The binding site on this SMI1/KNR4 family protein from Pseudomonadota posed a mixed chemical problem. Its helices presented leucine, valine and phenylalanine side chains alongside arginines, amides and a glutamate, so a binder had to cover nonpolar surface while accommodating charged and hydrogen-bonding neighbours.

Target sequence: MVGYHEFELRRIERLYGINIGGDFSEFLLKAGRCDGGVIGDDPLIIYRPTWSVRTHLLFQVNFFNGLQEIGAFEFINKPFVFSLEAETQYYFLQTRNPDDMQVYHYDENAESVQGTGLTLENYLIDILQRYPIGGVVCKGELLDF

Starting binder, a 93-residue miniprotein: MSEFVKKIIKFIDFLDIDDKSMEKFDELFLVIAKKKSPQAKEELKEYLKKKGLSGGLSEERYQRRFEHFKNNENFEWFLNMFDFIDDKLDENQ

All structures, and every gain, loss or lack of change described here, were computed rather than measured. Each round introduced mutations into the working design, the best binder up to that point, and was judged against it.

## Round 1

Lys24Arg + Trp77Gln came out ahead in the prediction and became the working design. In helix 2, Lys24 had only grazed target Asn62 and Asn65. Arginine hydrogen-bonded to Asn62, made a backbone hydrogen bond with Asn65 and formed a salt bridge with Glu69. In helix 5, Trp77 had hydrogen-bonded to the backbone of target Tyr16 and packed against Tyr16, Gly17, Val61 and Phe64, whereas glutamine lay against only Gly17 and Lys78. The new polar network may have outweighed the lost packing, although neither mutation was tested alone.

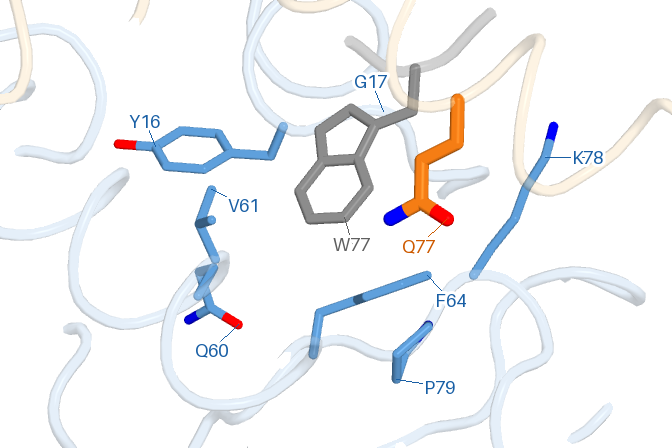
Trp77Gln near target Tyr16, Gly17, Val61, Phe64 and Lys78, with the old side chain gray, the new one orange and target residues blue. In every panel, a dashed line is a polar contact in that particular model; the description keeps to bonds found in a majority of the models.

## Round 2

Phe25Tyr + Arg65Gly was predicted to be severely damaging. Tyrosine preserved the contacts of Phe25 with target Leu58, Val61 and Asn62 and added a hydrogen bond to Asn62. Glycine, however, gave up the hydrogen bonds from binder Arg65, in helix 4, to target Asn65 and Gln68, and its salt bridge with Glu69. These losses, and glycine's tendency to destabilize helices, plausibly contributed.

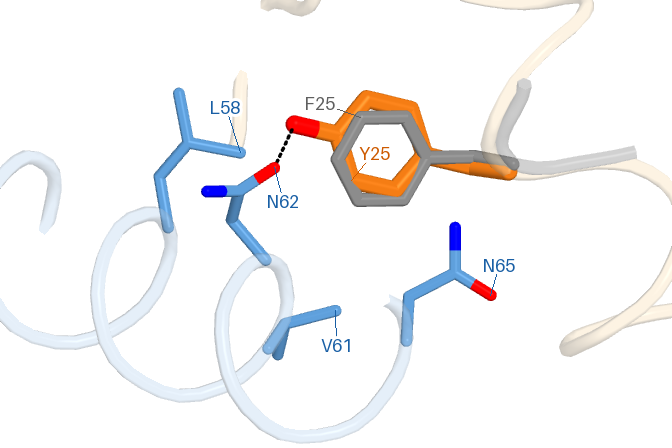
Phe25Tyr beside target Leu58, Val61, Asn62 and Asn65.

## Round 3

Phe11Leu + Phe78Tyr was far less likely to bind, by the model, which gave no reliable complex. Binder Phe11, in helix 1, had rested on target Leu57 and Val61, and Phe78 on Val61 and Phe64. Shrinking one ring and adding a hydroxyl to the other may have spoiled the fit to this nonpolar patch.

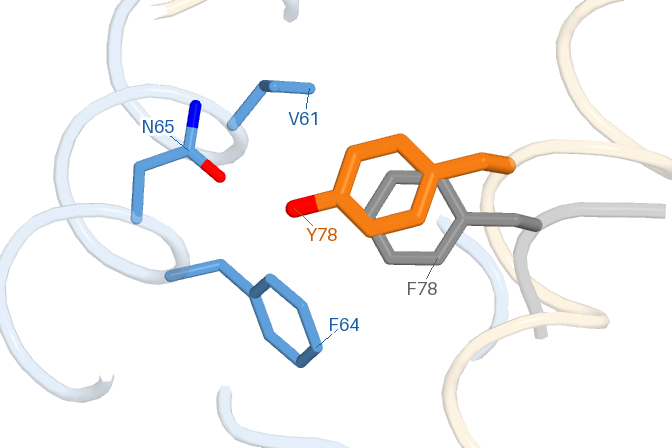
Phe78Tyr beside target Val61, Phe64 and Asn65.

## Round 4

Glu73Trp + Phe84Tyr fell far behind in the prediction. Tryptophan lost the salt bridge between binder Glu73 and target Arg96 and found no stable contact in its place. Tyr84 still lay against target Arg11, Arg14 and Leu15 but no longer reached Phe145. Helix 5 thus lost contacts at two separate points.

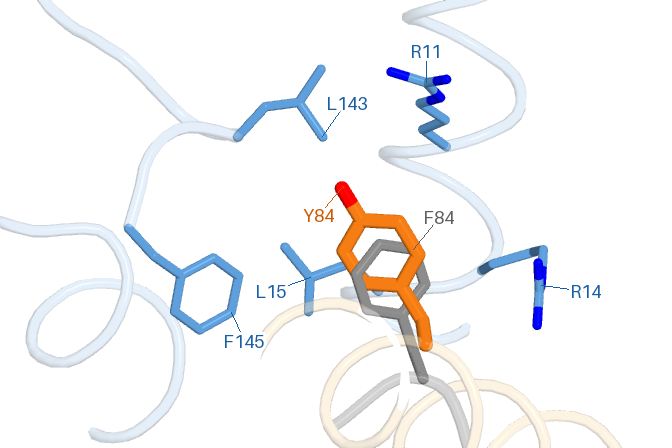
Phe84Tyr among target Arg11, Arg14, Leu15 and Phe145.

## Round 5

Phe25Tyr + Arg65Glu was also predicted to do heavy damage. Tyr25 again kept its packing and hydrogen-bonded to target Asn62, and binder Asp16 gained a salt bridge with target Arg54. Glutamate at position 65 scarcely reached target Gln68 and replaced none of the arginine's bonds, presumably being ill suited to the neighbourhood of the acidic Glu69.

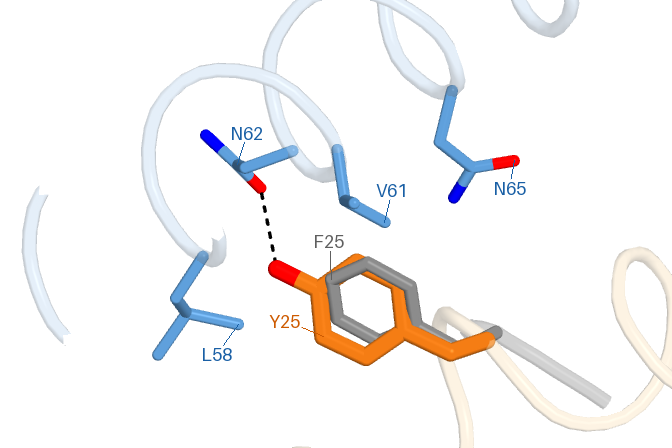
Phe25Tyr with target Leu58, Val61, Asn62 and Asn65.

## Round 6

Leu28Val + Phe84Tyr came out far behind in the prediction. Binder Leu28, in helix 2, had packed against target Phe64 and Asn65, and the shorter valine appeared unable to cover them. This time Tyr84 retained all four of the phenylalanine's partners, so the contacts pointed toward position 28 without clearing the tyrosine.

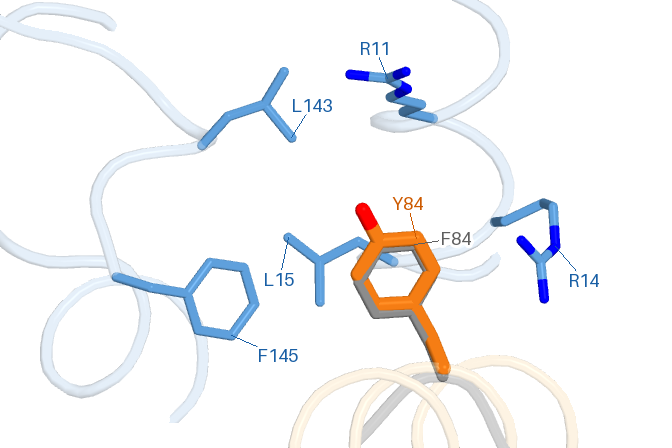
Phe84Tyr with target Arg11, Arg14, Leu15 and Phe145.

## Round 7

Ile17Val + Asn80Glu was predicted to be tolerated, with essentially no change, and was not carried forward. Valine in this binder loop weakened the contact with target Leu58. Glu80, like the asparagine, only brushed target Arg14 and formed no salt bridge despite its complementary charge.

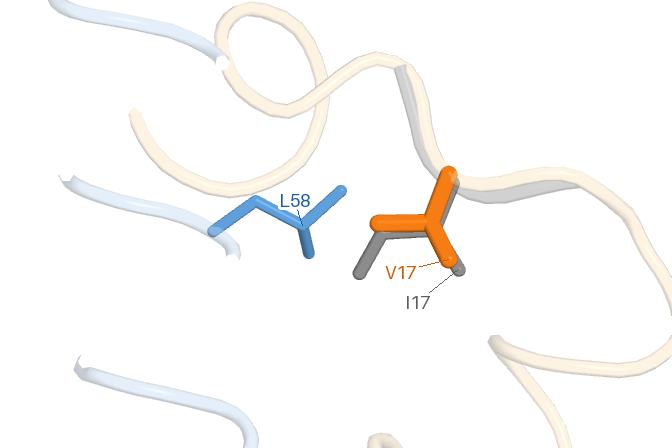
Ile17Val beside target Leu58.

## Round 8

With Phe25Gln + Phe78Tyr, binding became much less likely by the model. Gln25 hydrogen-bonded to target Asn62 but abandoned Leu58 and Val61, while Tyr78 kept Phe64 and lost Val61. Binder Arg24 and Arg65 each lost a hydrogen bond as well. Both substitutions added polarity beside target Val61, which probably favoured hydrocarbon neighbours.

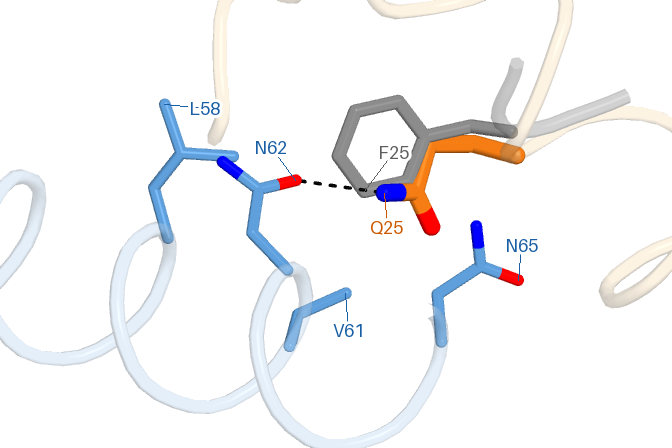
Phe25Gln near target Leu58, Val61, Asn62 and Asn65.

## Round 9

Phe25His + Glu73Lys trailed by a wide margin in the prediction. Histidine hydrogen-bonded to target Asn62 but, like glutamine, failed to cover Leu58 and Val61. Lys73 replaced the salt bridge to target Arg96 with a marginal contact between like charges. Either loss could have been costly.

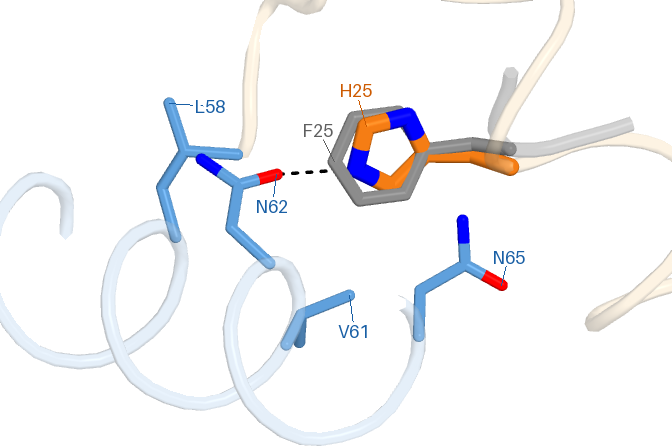
Phe25His near target Leu58, Val61, Asn62 and Asn65.

## Round 10

Ile17Gln + Arg65Ile was predicted to be highly damaging, and no dependable binding mode emerged. Glutamine put an amide where isoleucine had met target Leu58. Isoleucine at position 65 could not supply the arginine's polar bonds to target Asn65, Gln68 and Glu69, a shortcoming it shared with glycine and glutamate in earlier models.

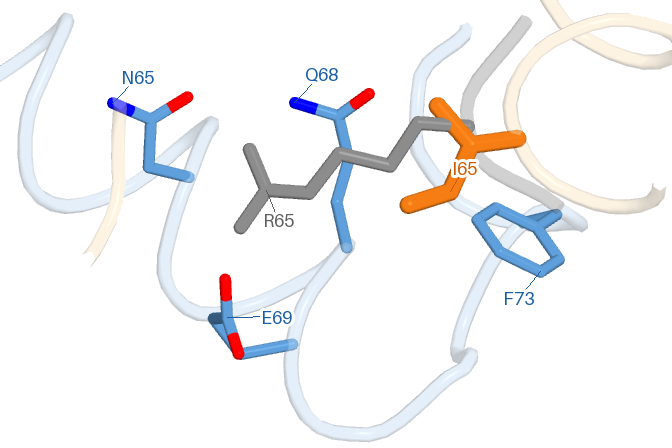
Arg65Ile near target Asn65, Gln68, Glu69 and Phe73.

## Round 11

Asn74Lys + Phe84Trp made binding far less likely by the model, leaving the binder's placement uncertain. Asn74 had lain against target Phe64, and Phe84 among Arg11, Arg14, Leu15 and Phe145. A charge beside Phe64 or a larger ring at position 84 may have fitted poorly, but no contacts were available to distinguish these explanations.

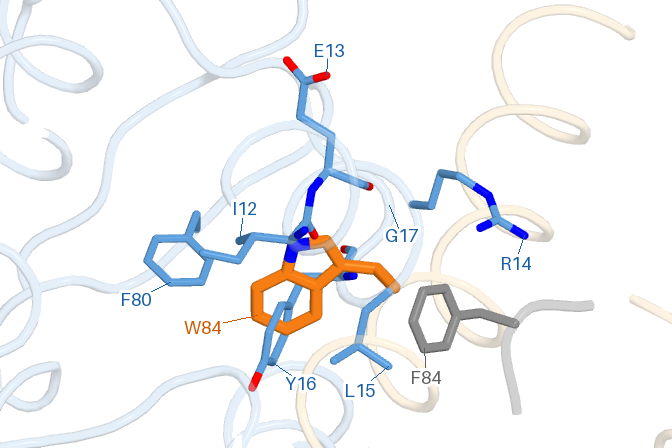
Phe84Trp, with the variant superimposed on the earlier design's pose, near target Arg14, Leu15, Tyr16 and Gly17.

## Round 12

Arg24Phe + Leu28Trp finished far behind in the prediction, without a credible docked structure. Phenylalanine could not reproduce the side-chain bonds of Arg24 to target Asn62 and Glu69. Tryptophan may have crowded target Phe64 and Asn65, which, together with the valine result, suggested a preference for leucine's size.

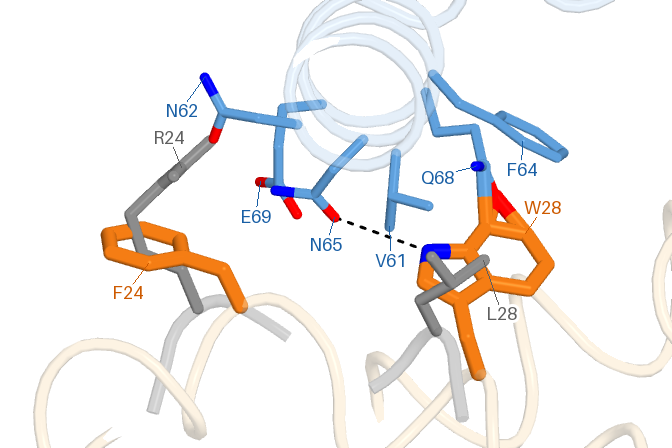
Arg24Phe + Leu28Trp near target Asn62, Phe64, Asn65 and Glu69.

## Round 13

For Arg64Leu + Ile85Tyr, the predicted damage was large. Leucine in helix 4 hardly reached target Phe73, against which the arginine had packed. Ile85 had touched target Leu15, Leu57 and Phe145, but tyrosine kept only Phe145. Binder Phe14 and Phe84 also lost contacts, suggesting that the bulkier ring disturbed its neighbours.

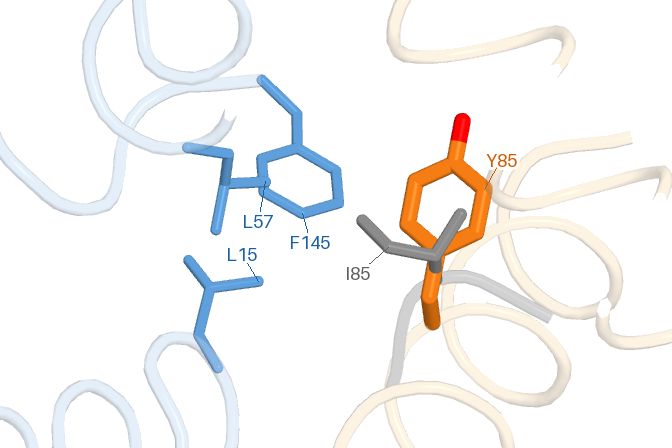
Ile85Tyr beside target Leu15, Leu57 and Phe145.

## Round 14

Phe25Leu + Glu73Gly was much less likely to bind, by the model, and could not be placed with confidence. Leucine was nonpolar but lacked the broad ring that had spanned target Leu58, Val61 and Asn62. Glycine removed the charge partner of target Arg96 and may have loosened helix 5.

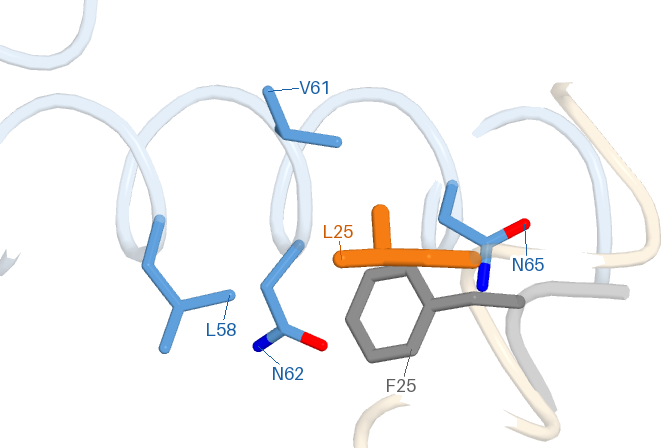
Phe25Leu, with the variant superimposed on the earlier design's pose, near target Leu58, Val61, Asn62 and Asn65.

## Round 15

Phe25Tyr + Met81His came out far behind in the prediction and yielded no trustworthy complex. Binder Met81 had packed against target Tyr16, where a stiffer, more polar histidine may have been a poor substitute. Tyr25 had docked in earlier rounds, but since every variant carrying it fared badly, it could not be assumed harmless.

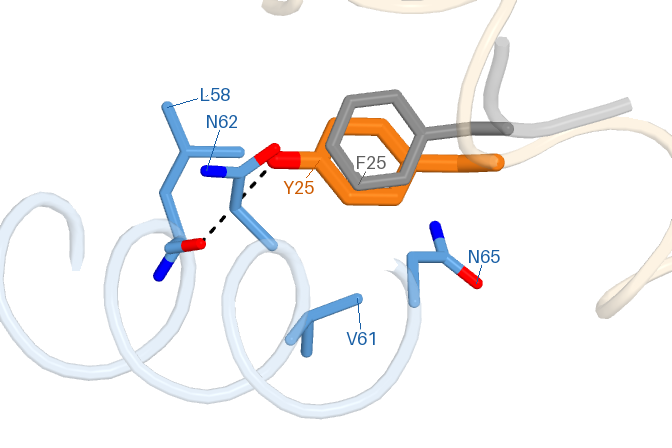
Phe25Tyr alongside target Leu58, Val61, Asn62 and Asn65.

## Round 16

Asn72Ser + Lys88Tyr was predicted to be advantageous and became the working design. Binder position 72, in a loop, made no lasting target contact before or after. Lys88 had packed against target Phe145 while holding a positive charge near Arg11. Tyrosine kept the Phe145 contact and removed that likely repulsion, although binder Ile85 lost touch with Phe145. Charge relief was a plausible explanation, but an indirect effect of the serine was not excluded.

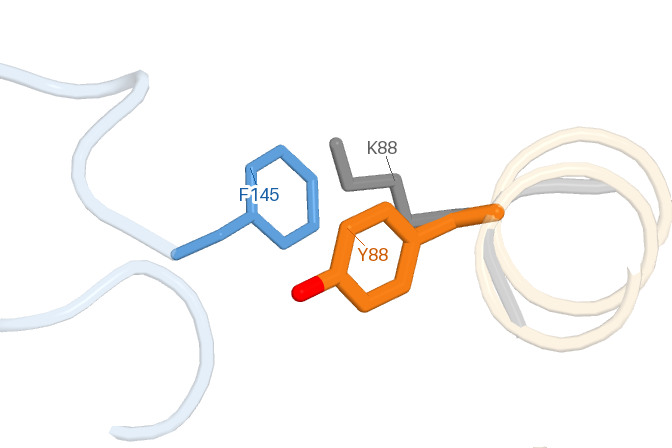
Lys88Tyr beside target Phe145.

## Round 17

Phe25Val + Leu48Val came out behind in the prediction. Val25 touched target Asn65 instead of Leu58, Val61 and Asn62, and hydrogen bonds from binder Leu15 to target Arg54 and from Arg24 to Asn62 disappeared. Position 48, in helix 3, had no persistent target contact in either form. The contacts did not explain why this setback was milder than those of the other position 25 variants.

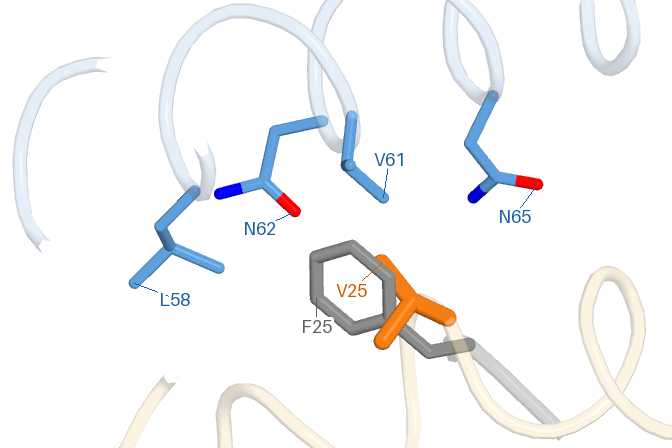
Phe25Val near target Leu58, Val61, Asn62 and Asn65.

## Final design and site preferences

The best design carried Lys24Arg + Asn72Ser + Trp77Gln + Lys88Tyr. It came out far ahead of the starting binder in the prediction, with a confidently modelled interface.

Final sequence: MSEFVKKIIKFIDFLDIDDKSMERFDELFLVIAKKKSPQAKEELKEYLKKKGLSGGLSEERYQRRFEHFKNSENFEQFLNMFDFIDDYLDENQ

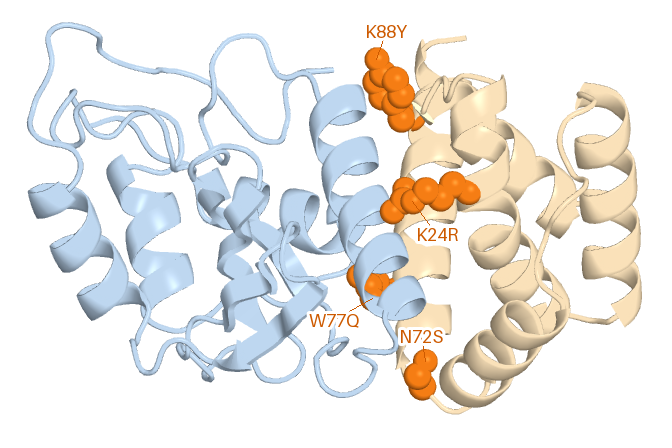
The final complex, with the target pale blue, the binder pale orange and side chains that differ from the start as orange spheres.

Because mutations came in pairs, preferences at single positions remained inferences. The predictions favoured nonpolar cover over target Leu57, Leu58, Val61 and Phe64, supplied by binder Phe11, Phe14, Leu15, Phe25, Leu28, Phe78 and Ile85, with Met81 against target Tyr16 and Phe84 between Leu15 and Phe145. Around this core they favoured arginines at binder positions 24 and 65 for the target's Asn62, Asn65, Gln68 and Glu69, glutamate at 73 opposite target Arg96, and an uncharged aromatic at 88 against target Phe145. Binder Arg64 packing on target Phe73 and Asp87 pairing with target Arg14 were retained throughout.

The predictions argued against resizing the core side chains, trading their packing for a hydrogen bond, removing the polar partners at the rim, or placing positive charge beside target Arg11 or Arg96.